Interviewer: The target is the UPF0102 protein BSPP4475_07760, from the Terrabacteria group: MSHRRRALGQRGEQIAALFLQQKGYRVIERNVRTRQGEIDLIAWDGDVLVFVEVRTRTSTAYGTAAESVTWRKQRKLRELALAYLQHYEKSVPRFRFDVVAICCRPDQSPEIEHITHAF

The starting binder is a nanobody, with both chains numbered sequentially: QVQLVETGGGLVQPGGSLRLSCTASGFLVSLAINTWYRQAPGKQRELVAVITGKEAKTNYTDSVRGRFTISRDNTKNMVYLQMNSLKPEDTAVYYCNVFPSDSWGQGTQVTVSS

In silico complex, binder last:
Amino acid sequence: MSHRRRALGQRGEQIAALFLQQKGYRVIERNVRTRQGEIDLIAWDGDVLVFVEVRTRTSTAYGTAAESVTWRKQRKLRELALAYLQHYEKSVPRFRFDVVAICCRPDQSPEIEHITHAF
Amino acid sequence: QVQLVETGGGLVQPGGSLRLSCTASGFLVSLAINTWYRQAPGKQRELVAVITGKEAKTNYTDSVRGRFTISRDNTKNMVYLQMNSLKPEDTAVYYCNVFPSDSWGQGTQVTVSS
């Protein structure tokens, strides 16, 4: 189960990275680990450094992909981003948090949803 | 139950072309996120191409952009990968897959060698 779930997450992140690259983002990091956890993707959108949470939605749960990221998860991602920035060698004038949701519900057309400034 | 069968691989010289086919059962390719992966000897499986949803939007990894084309035939429930201008670094076993399924076929070997 852990290997299967880990492999699914990795495939979702690969799809999200390709999607962002097609939109002109420059993906610079994948599965970044800090002392407190992991960040799924980090990419430049022009001069904005973007921290990306990738989510796969396969259930009938309601709400947007941004709404599915809990306040505690949002706080954790902000902490991870700050830790990353403390060790980044270059000036980072702007940064933000995005969500990429891969929606694969059984009875619906699949979609890749990109929510900028998600939190 | 999702089943995927890849065909069309072979030995080809650099600069040549091949068309890979993926026969799908257990889902409609028109309503899925269809992918091609490849795995070269000693390397991890890597995502090559994606075709999504009703609009058939496509995305490619940089190393194949402009040379490979993913497509599908909804009537035959098949997915294709047209590979042009093949290079030795394209040598790999190619797999089709439907995200998020963990079902994989046997793959089809593509060998690009002079």

Designer: All structures and binding changes here are computed predictions, not laboratory measurements.

Interviewer: Round one mutates the binder's CDR3 proline 100 to leucine. Would that strengthen the grip?

Designer: Pro100 touches target Cys104 and hydrogen-bonds through its backbone to Arg11. Predicted binding stays roughly level, so the starting design remains the incumbent. Leucine adds target Leu8, while binder Phe99 replaces Pro100 and Asn97 in bonding to Arg11, perhaps an even trade.

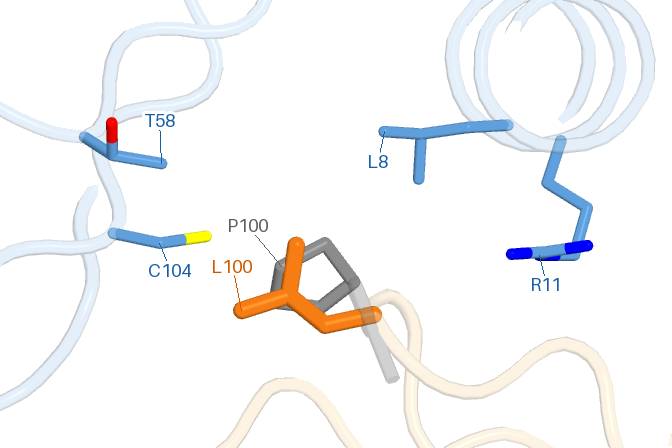
Proline 100 to leucine near Leu8, Arg11 and Cys104, with old side chain gray, new orange and target residues blue. Here and below, any dashes link polar atoms that lie close in one sampled model; the text follows the consensus of the predictions, so the two can differ.

Interviewer: After asparagine 59 to serine, in CDR2, is binding more or less avid?

Designer: Asn59 rests on target Leu18 and Gln22. Predicted binding looks unchanged. Serine keeps only Leu18, suggesting asparagine's Gln22 contact adds little.

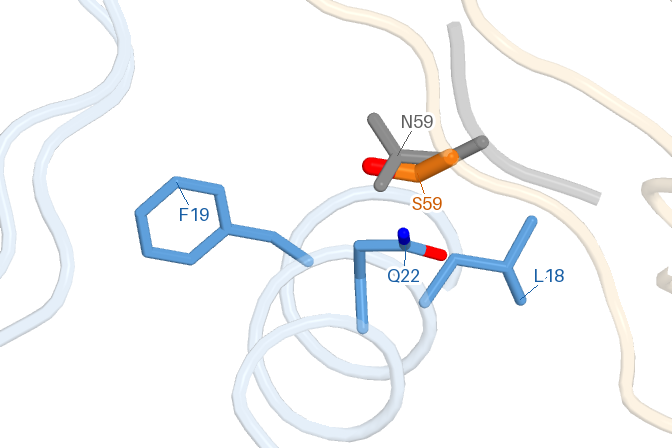
Asparagine 59 to serine near target Leu18 and Gln22.

Interviewer: Is isoleucine 33 to lysine, in CDR1, a gain-of-binding variant?

Designer: Ile33 packs against target Cys104 and Pro110. The prediction is a large loss, with no reliable pose. This nonpolar patch probably cannot compensate for burying a charge.

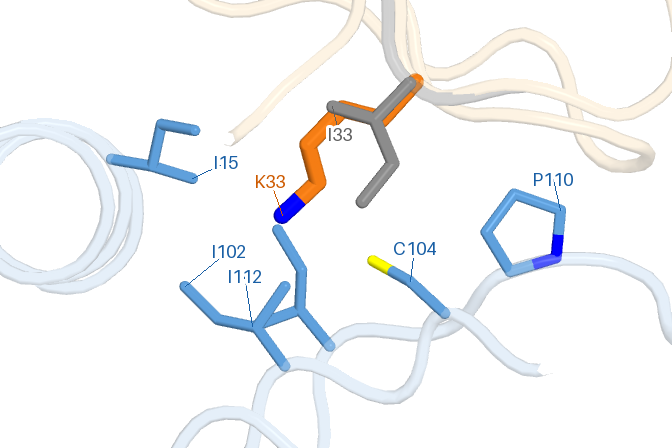
Isoleucine 33 to lysine, overlaid on the earlier pose, near target Cys104 and Pro110.

Interviewer: Gain or loss for leucine 31 to phenylalanine with threonine 52 to isoleucine?

Designer: Leu31 in CDR1 grazes target Gln108 and Pro110; Thr52 in CDR2 grazes Ile112. It's a predicted gain, and the new incumbent. Phe31 only brushes Pro110, while Ile52 packs against Pro110 and Ile112. That hydrophobic contact may explain it, though neither mutation is isolated.

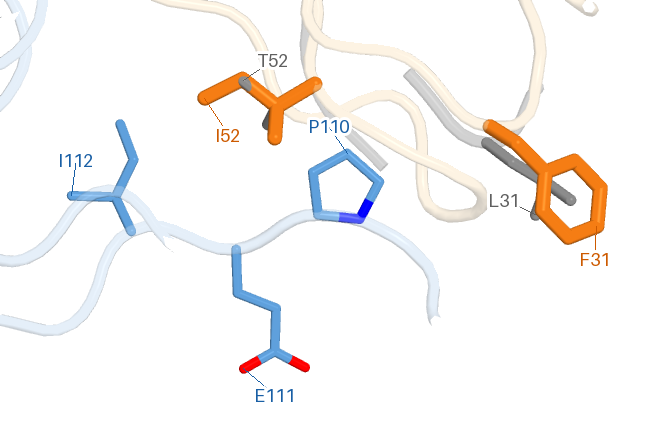
Leucine 31 to phenylalanine and threonine 52 to isoleucine near target Pro110 and Ile112.

Interviewer: Would isoleucine 52 to tyrosine tighten the hold?

Designer: Ile52 sits against target Pro110 and Ile112. Yes, predicted binding strengthens, and tyrosine carries forward. Its partners are the same, so they alone don't explain the gain; perhaps the broad ring covers them better.

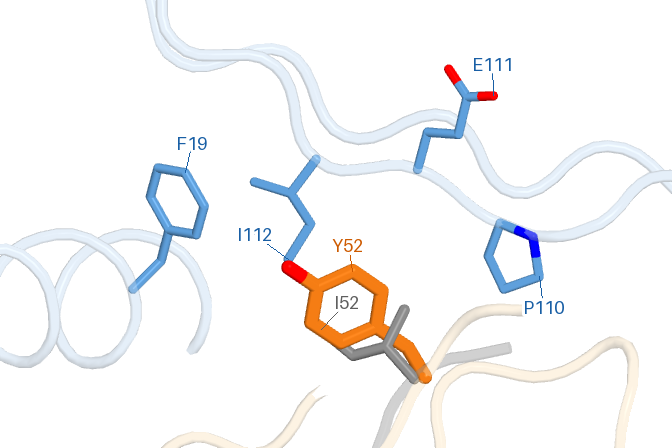
Isoleucine 52 to tyrosine near target Pro110 and Ile112.

Interviewer: More or less avid after tyrosine 52 to glutamate with aspartate 102 to tyrosine?

Designer: Tyr52 covers target Pro110 and Ile112, and Asp102 in CDR3 forms a salt bridge with Arg4. Far less avid, the prediction says, and no pose is dependable. Putting charge on a nonpolar surface and removing an ion pair could both hurt.

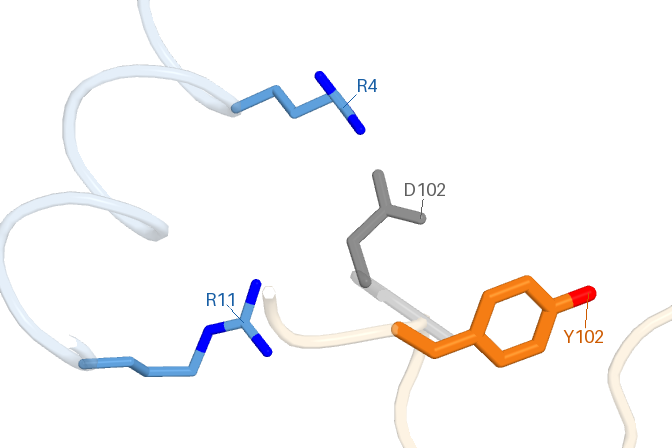
Aspartate 102 to tyrosine, overlaid on the earlier pose, near target Arg4 and Arg11.

Interviewer: Do isoleucine 33 to threonine, lysine 54 to isoleucine and phenylalanine 99 to aspartate together gain binding?

Designer: Ile33 touches target Pro110, and Lys54's backbone bonds to Ser109. Phe99 nestles among target Leu8, Arg11, Gly12, Ile15, Thr56, Ile102 and Cys104. Predicted binding falls sharply, leaving no convincing pose. I suspect the charge in that largely hydrophobic pocket, but the mutations can't be separated.

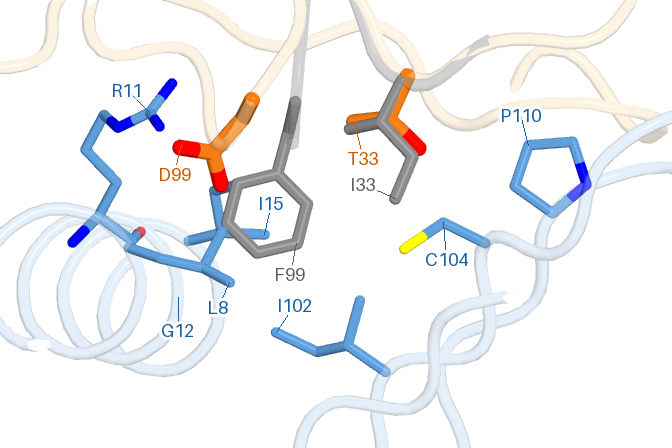
Phenylalanine 99 to aspartate and isoleucine 33 to threonine, overlaid on the earlier pose, near target Ile15, Ile102 and Pro110.

Interviewer: How do you rate proline 100 to threonine?

Designer: Pro100 now touches target Leu8 and Cys104 and bonds to Arg11. Computationally, it's a wash. Threonine merely skims them, but Phe99's backbone again picks up Arg11, which may compensate.

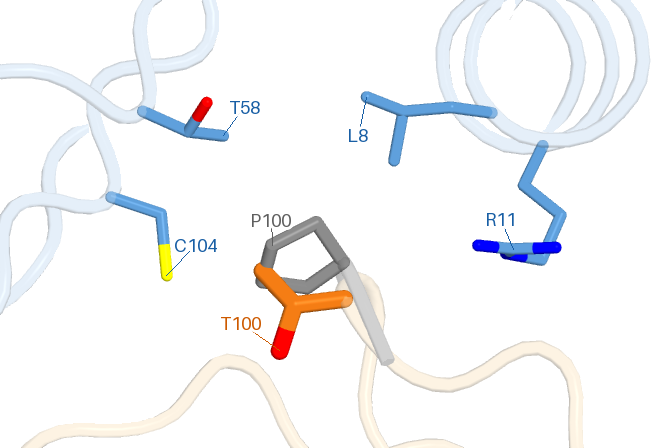
Proline 100 to threonine near target Leu8, Arg11 and Cys104.

Interviewer: Would asparagine 59 to leucine strengthen the grip?

Designer: In the incumbent, Asn59 touches only target Leu18. Yes, predicted binding improves, and leucine is kept. It spans target Leu18, Phe19 and Gln22, a partly greasy helix face that probably suits it better than polar asparagine or serine.

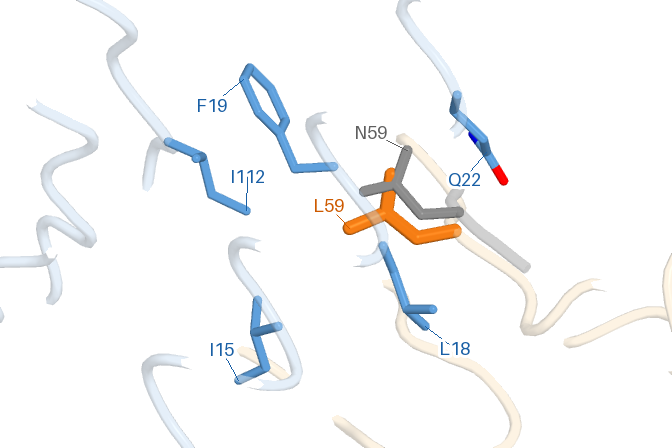
Asparagine 59 to leucine near target Leu18, Phe19 and Gln22.

Interviewer: What happens to binding after proline 100 to isoleucine with serine 101 to glutamate?

Designer: Pro100 touches target Leu8 and Cys104, and both backbones bond to Arg11. Predicted binding holds steady. Ile100 keeps Leu8, Glu101 keeps the backbone bond, and binder Asp102 switches from target Arg4 to Arg11. The loop seems to exchange comparable contacts.

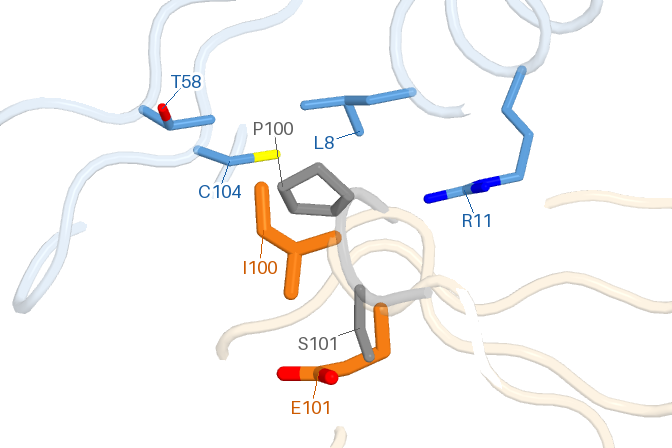
Proline 100 to isoleucine and serine 101 to glutamate near target Leu8 and Arg11.

Interviewer: Does combining leucine 59 to phenylalanine, proline 100 to valine and serine 101 to glycine gain binding?

Designer: Leu59 lies on target Leu18, Phe19 and Gln22, Pro100 on Leu8 and Cys104, and Pro100 and Ser101 bond to Arg11. No, predicted binding drops. Phe59 adds target Ile15 and Ile112, but Val100 makes only glancing contact, and binder Lys57 loses its salt bridge with target Glu111. The ring may crowd its neighbors, or glycine may loosen CDR3.

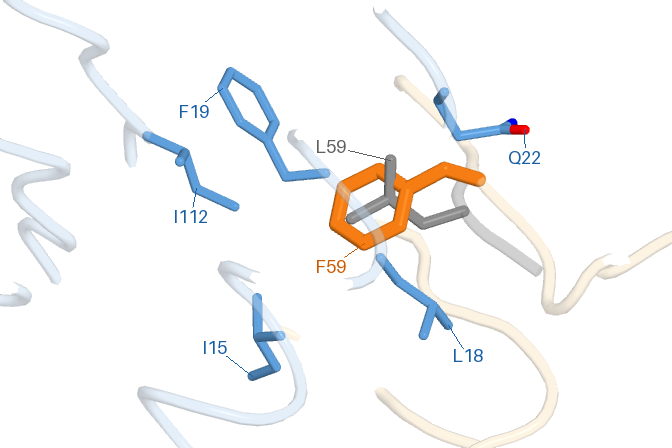
Leucine 59 to phenylalanine near target Ile15, Phe19 and Ile112.

Interviewer: Gain or loss for alanine 32 to threonine, tyrosine 52 to histidine and serine 101 to glutamate?

Designer: Ala32 grazes target Pro110, Tyr52 covers Pro110, Glu111 and Ile112, and Ser101 bonds to Arg11. It's a large predicted loss. Thr32 and Glu101 keep those contacts, but His52 retains only Ile112, and Lys57's bridge breaks. The smaller, more polar ring is a plausible but unproven cause.

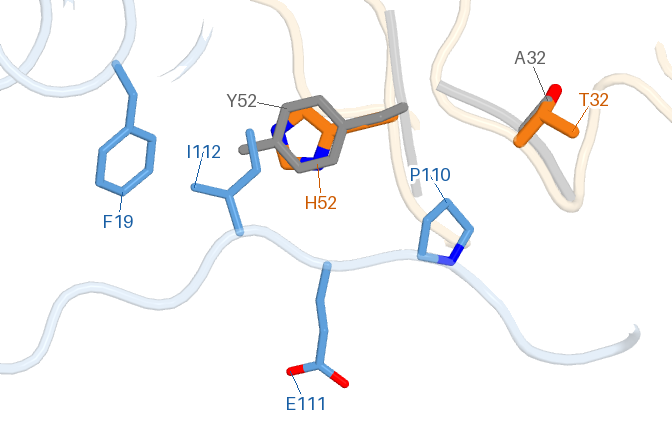
Tyrosine 52 to histidine and alanine 32 to threonine near target Pro110 and Ile112.

Interviewer: Would tyrosine 52 to glutamate alone strengthen the grip?

Designer: Tyr52 lies along target Pro110, Glu111 and Ile112. No, the predicted grip weakens. Glutamate keeps only Ile112, and Lys57's bridge goes again. Lost packing and repulsion from Glu111 probably both contribute.

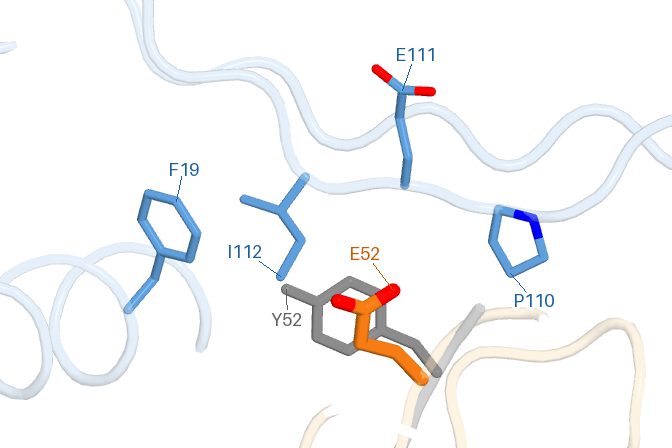
Tyrosine 52 to glutamate near target Pro110, Glu111 and Ile112.

Interviewer: More or less avid after serine 101 to aspartate?

Designer: Ser101's backbone bonds to target Arg11. Apparently neither, by the prediction. Aspartate preserves that bond, so the side chain seems to matter little.

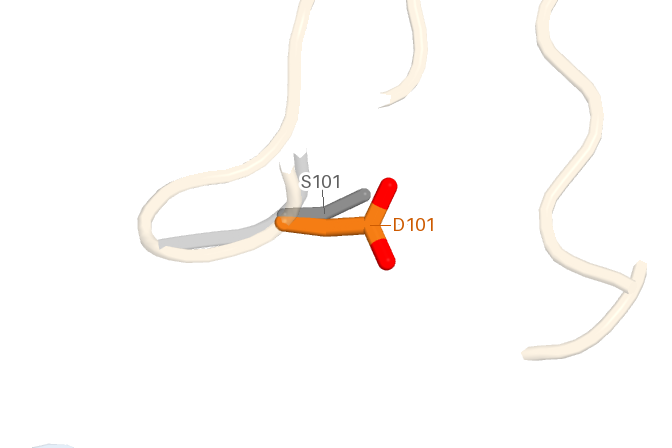
Serine 101 to aspartate, with no target residue close enough to draw.

Interviewer: Do phenylalanine 31 to leucine, proline 100 to leucine and serine 101 to glutamate make a gain-of-binding variant?

Designer: Phe31 rests on target Asp107, Pro100 on Leu8 and Cys104, and Pro100 and Ser101 bond to Arg11. Yes, predicted binding rises, making this the incumbent. Leu100 packs against Cys104, while Leu31 and Glu101 touch the target only lightly. Binder Ser30 gains a backbone bond to target Ser109, and Phe99's backbone and Asp102 engage Arg11. Both loops may settle better, but no single mutation earns the credit.

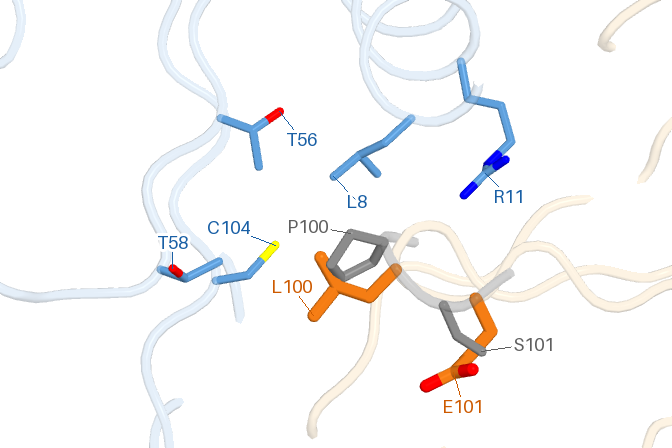
Proline 100 to leucine and serine 101 to glutamate near target Arg11 and Cys104.

Interviewer: What's your view of tyrosine 52 to asparagine?

Designer: Tyr52 now covers target Glu111 and Ile112. It's a predicted loss. Asparagine hardly reaches them, and binder Ser30, Lys57 and Arg65 lose their links to target Ser109, Glu111 and Gln22. Since a neutral replacement also loses, the ring's bulk probably matters.

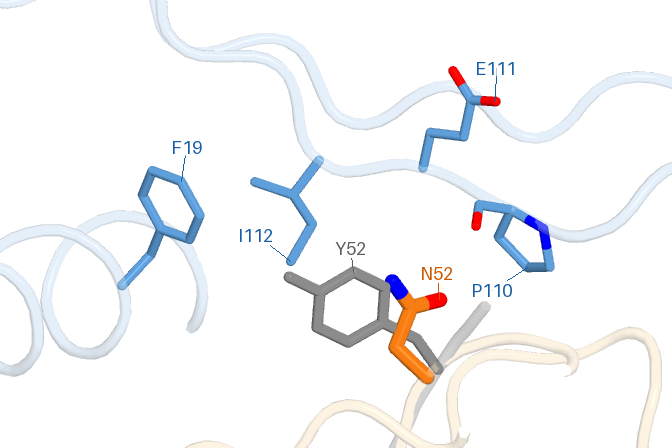
Tyrosine 52 to asparagine near target Glu111 and Ile112.

Interviewer: Would leucine 59 to isoleucine tighten the hold?

Designer: Leu59 contacts target Leu18, Phe19 and Gln22. No, predicted binding stays about where it is. Isoleucine meets the same residues, suggesting either aliphatic shape fits.

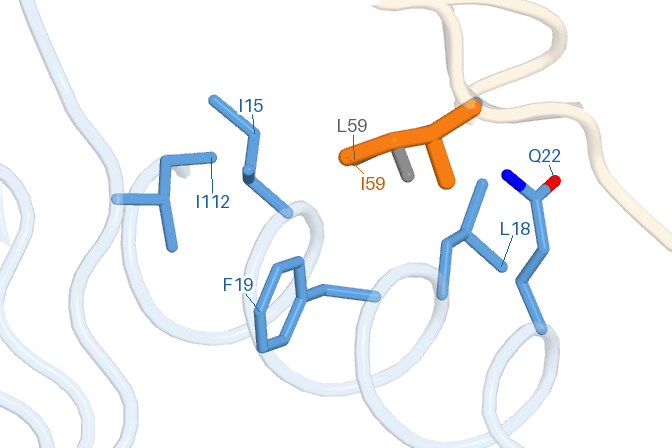
Leucine 59 to isoleucine near target Leu18, Phe19 and Gln22.

Interviewer: Which design is best overall?

Designer: The incumbent, carrying Tyr52, Leu59, Leu100 and Glu101, with Leu31 restored. Its modelled interface is confident, and its predicted binding far exceeds the starting design's: QVQLVETGGGLVQPGGSLRLSCTASGFLVSLAINTWYRQAPGKQRELVAVIYGKEAKTLYTDSVRGRFTISRDNTKNMVYLQMNSLKPEDTAVYYCNVFLEDSWGQGTQVTVSS

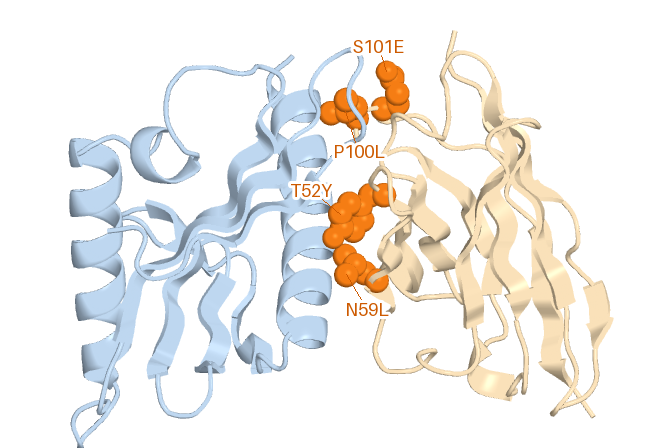
The final complex, target pale blue and binder pale orange, with side chains differing from the start as orange spheres.

Interviewer: What does this target want from a binder?

Designer: The predictions favor hydrophobic packing edged by polar bonds. On the binder, that means Phe99 in the pocket around target Ile15 and Ile102, nonpolar Ile33 against Cys104 and Pro110, and a large ring, Tyr52, over Glu111 and Ile112. Leucine or isoleucine at binder position 59 suits the target helix around Leu18, alongside framework Leu47.

Binder Lys57 and Asp102 supply salt bridges to target Glu111 and Arg11, while binder positions 100 and 101 tolerate varied side chains. The predictions argue against lysine at 33, acidic or small polar residues at 52 and, less certainly because they came with other mutations, aspartate at 99 and phenylalanine at 59.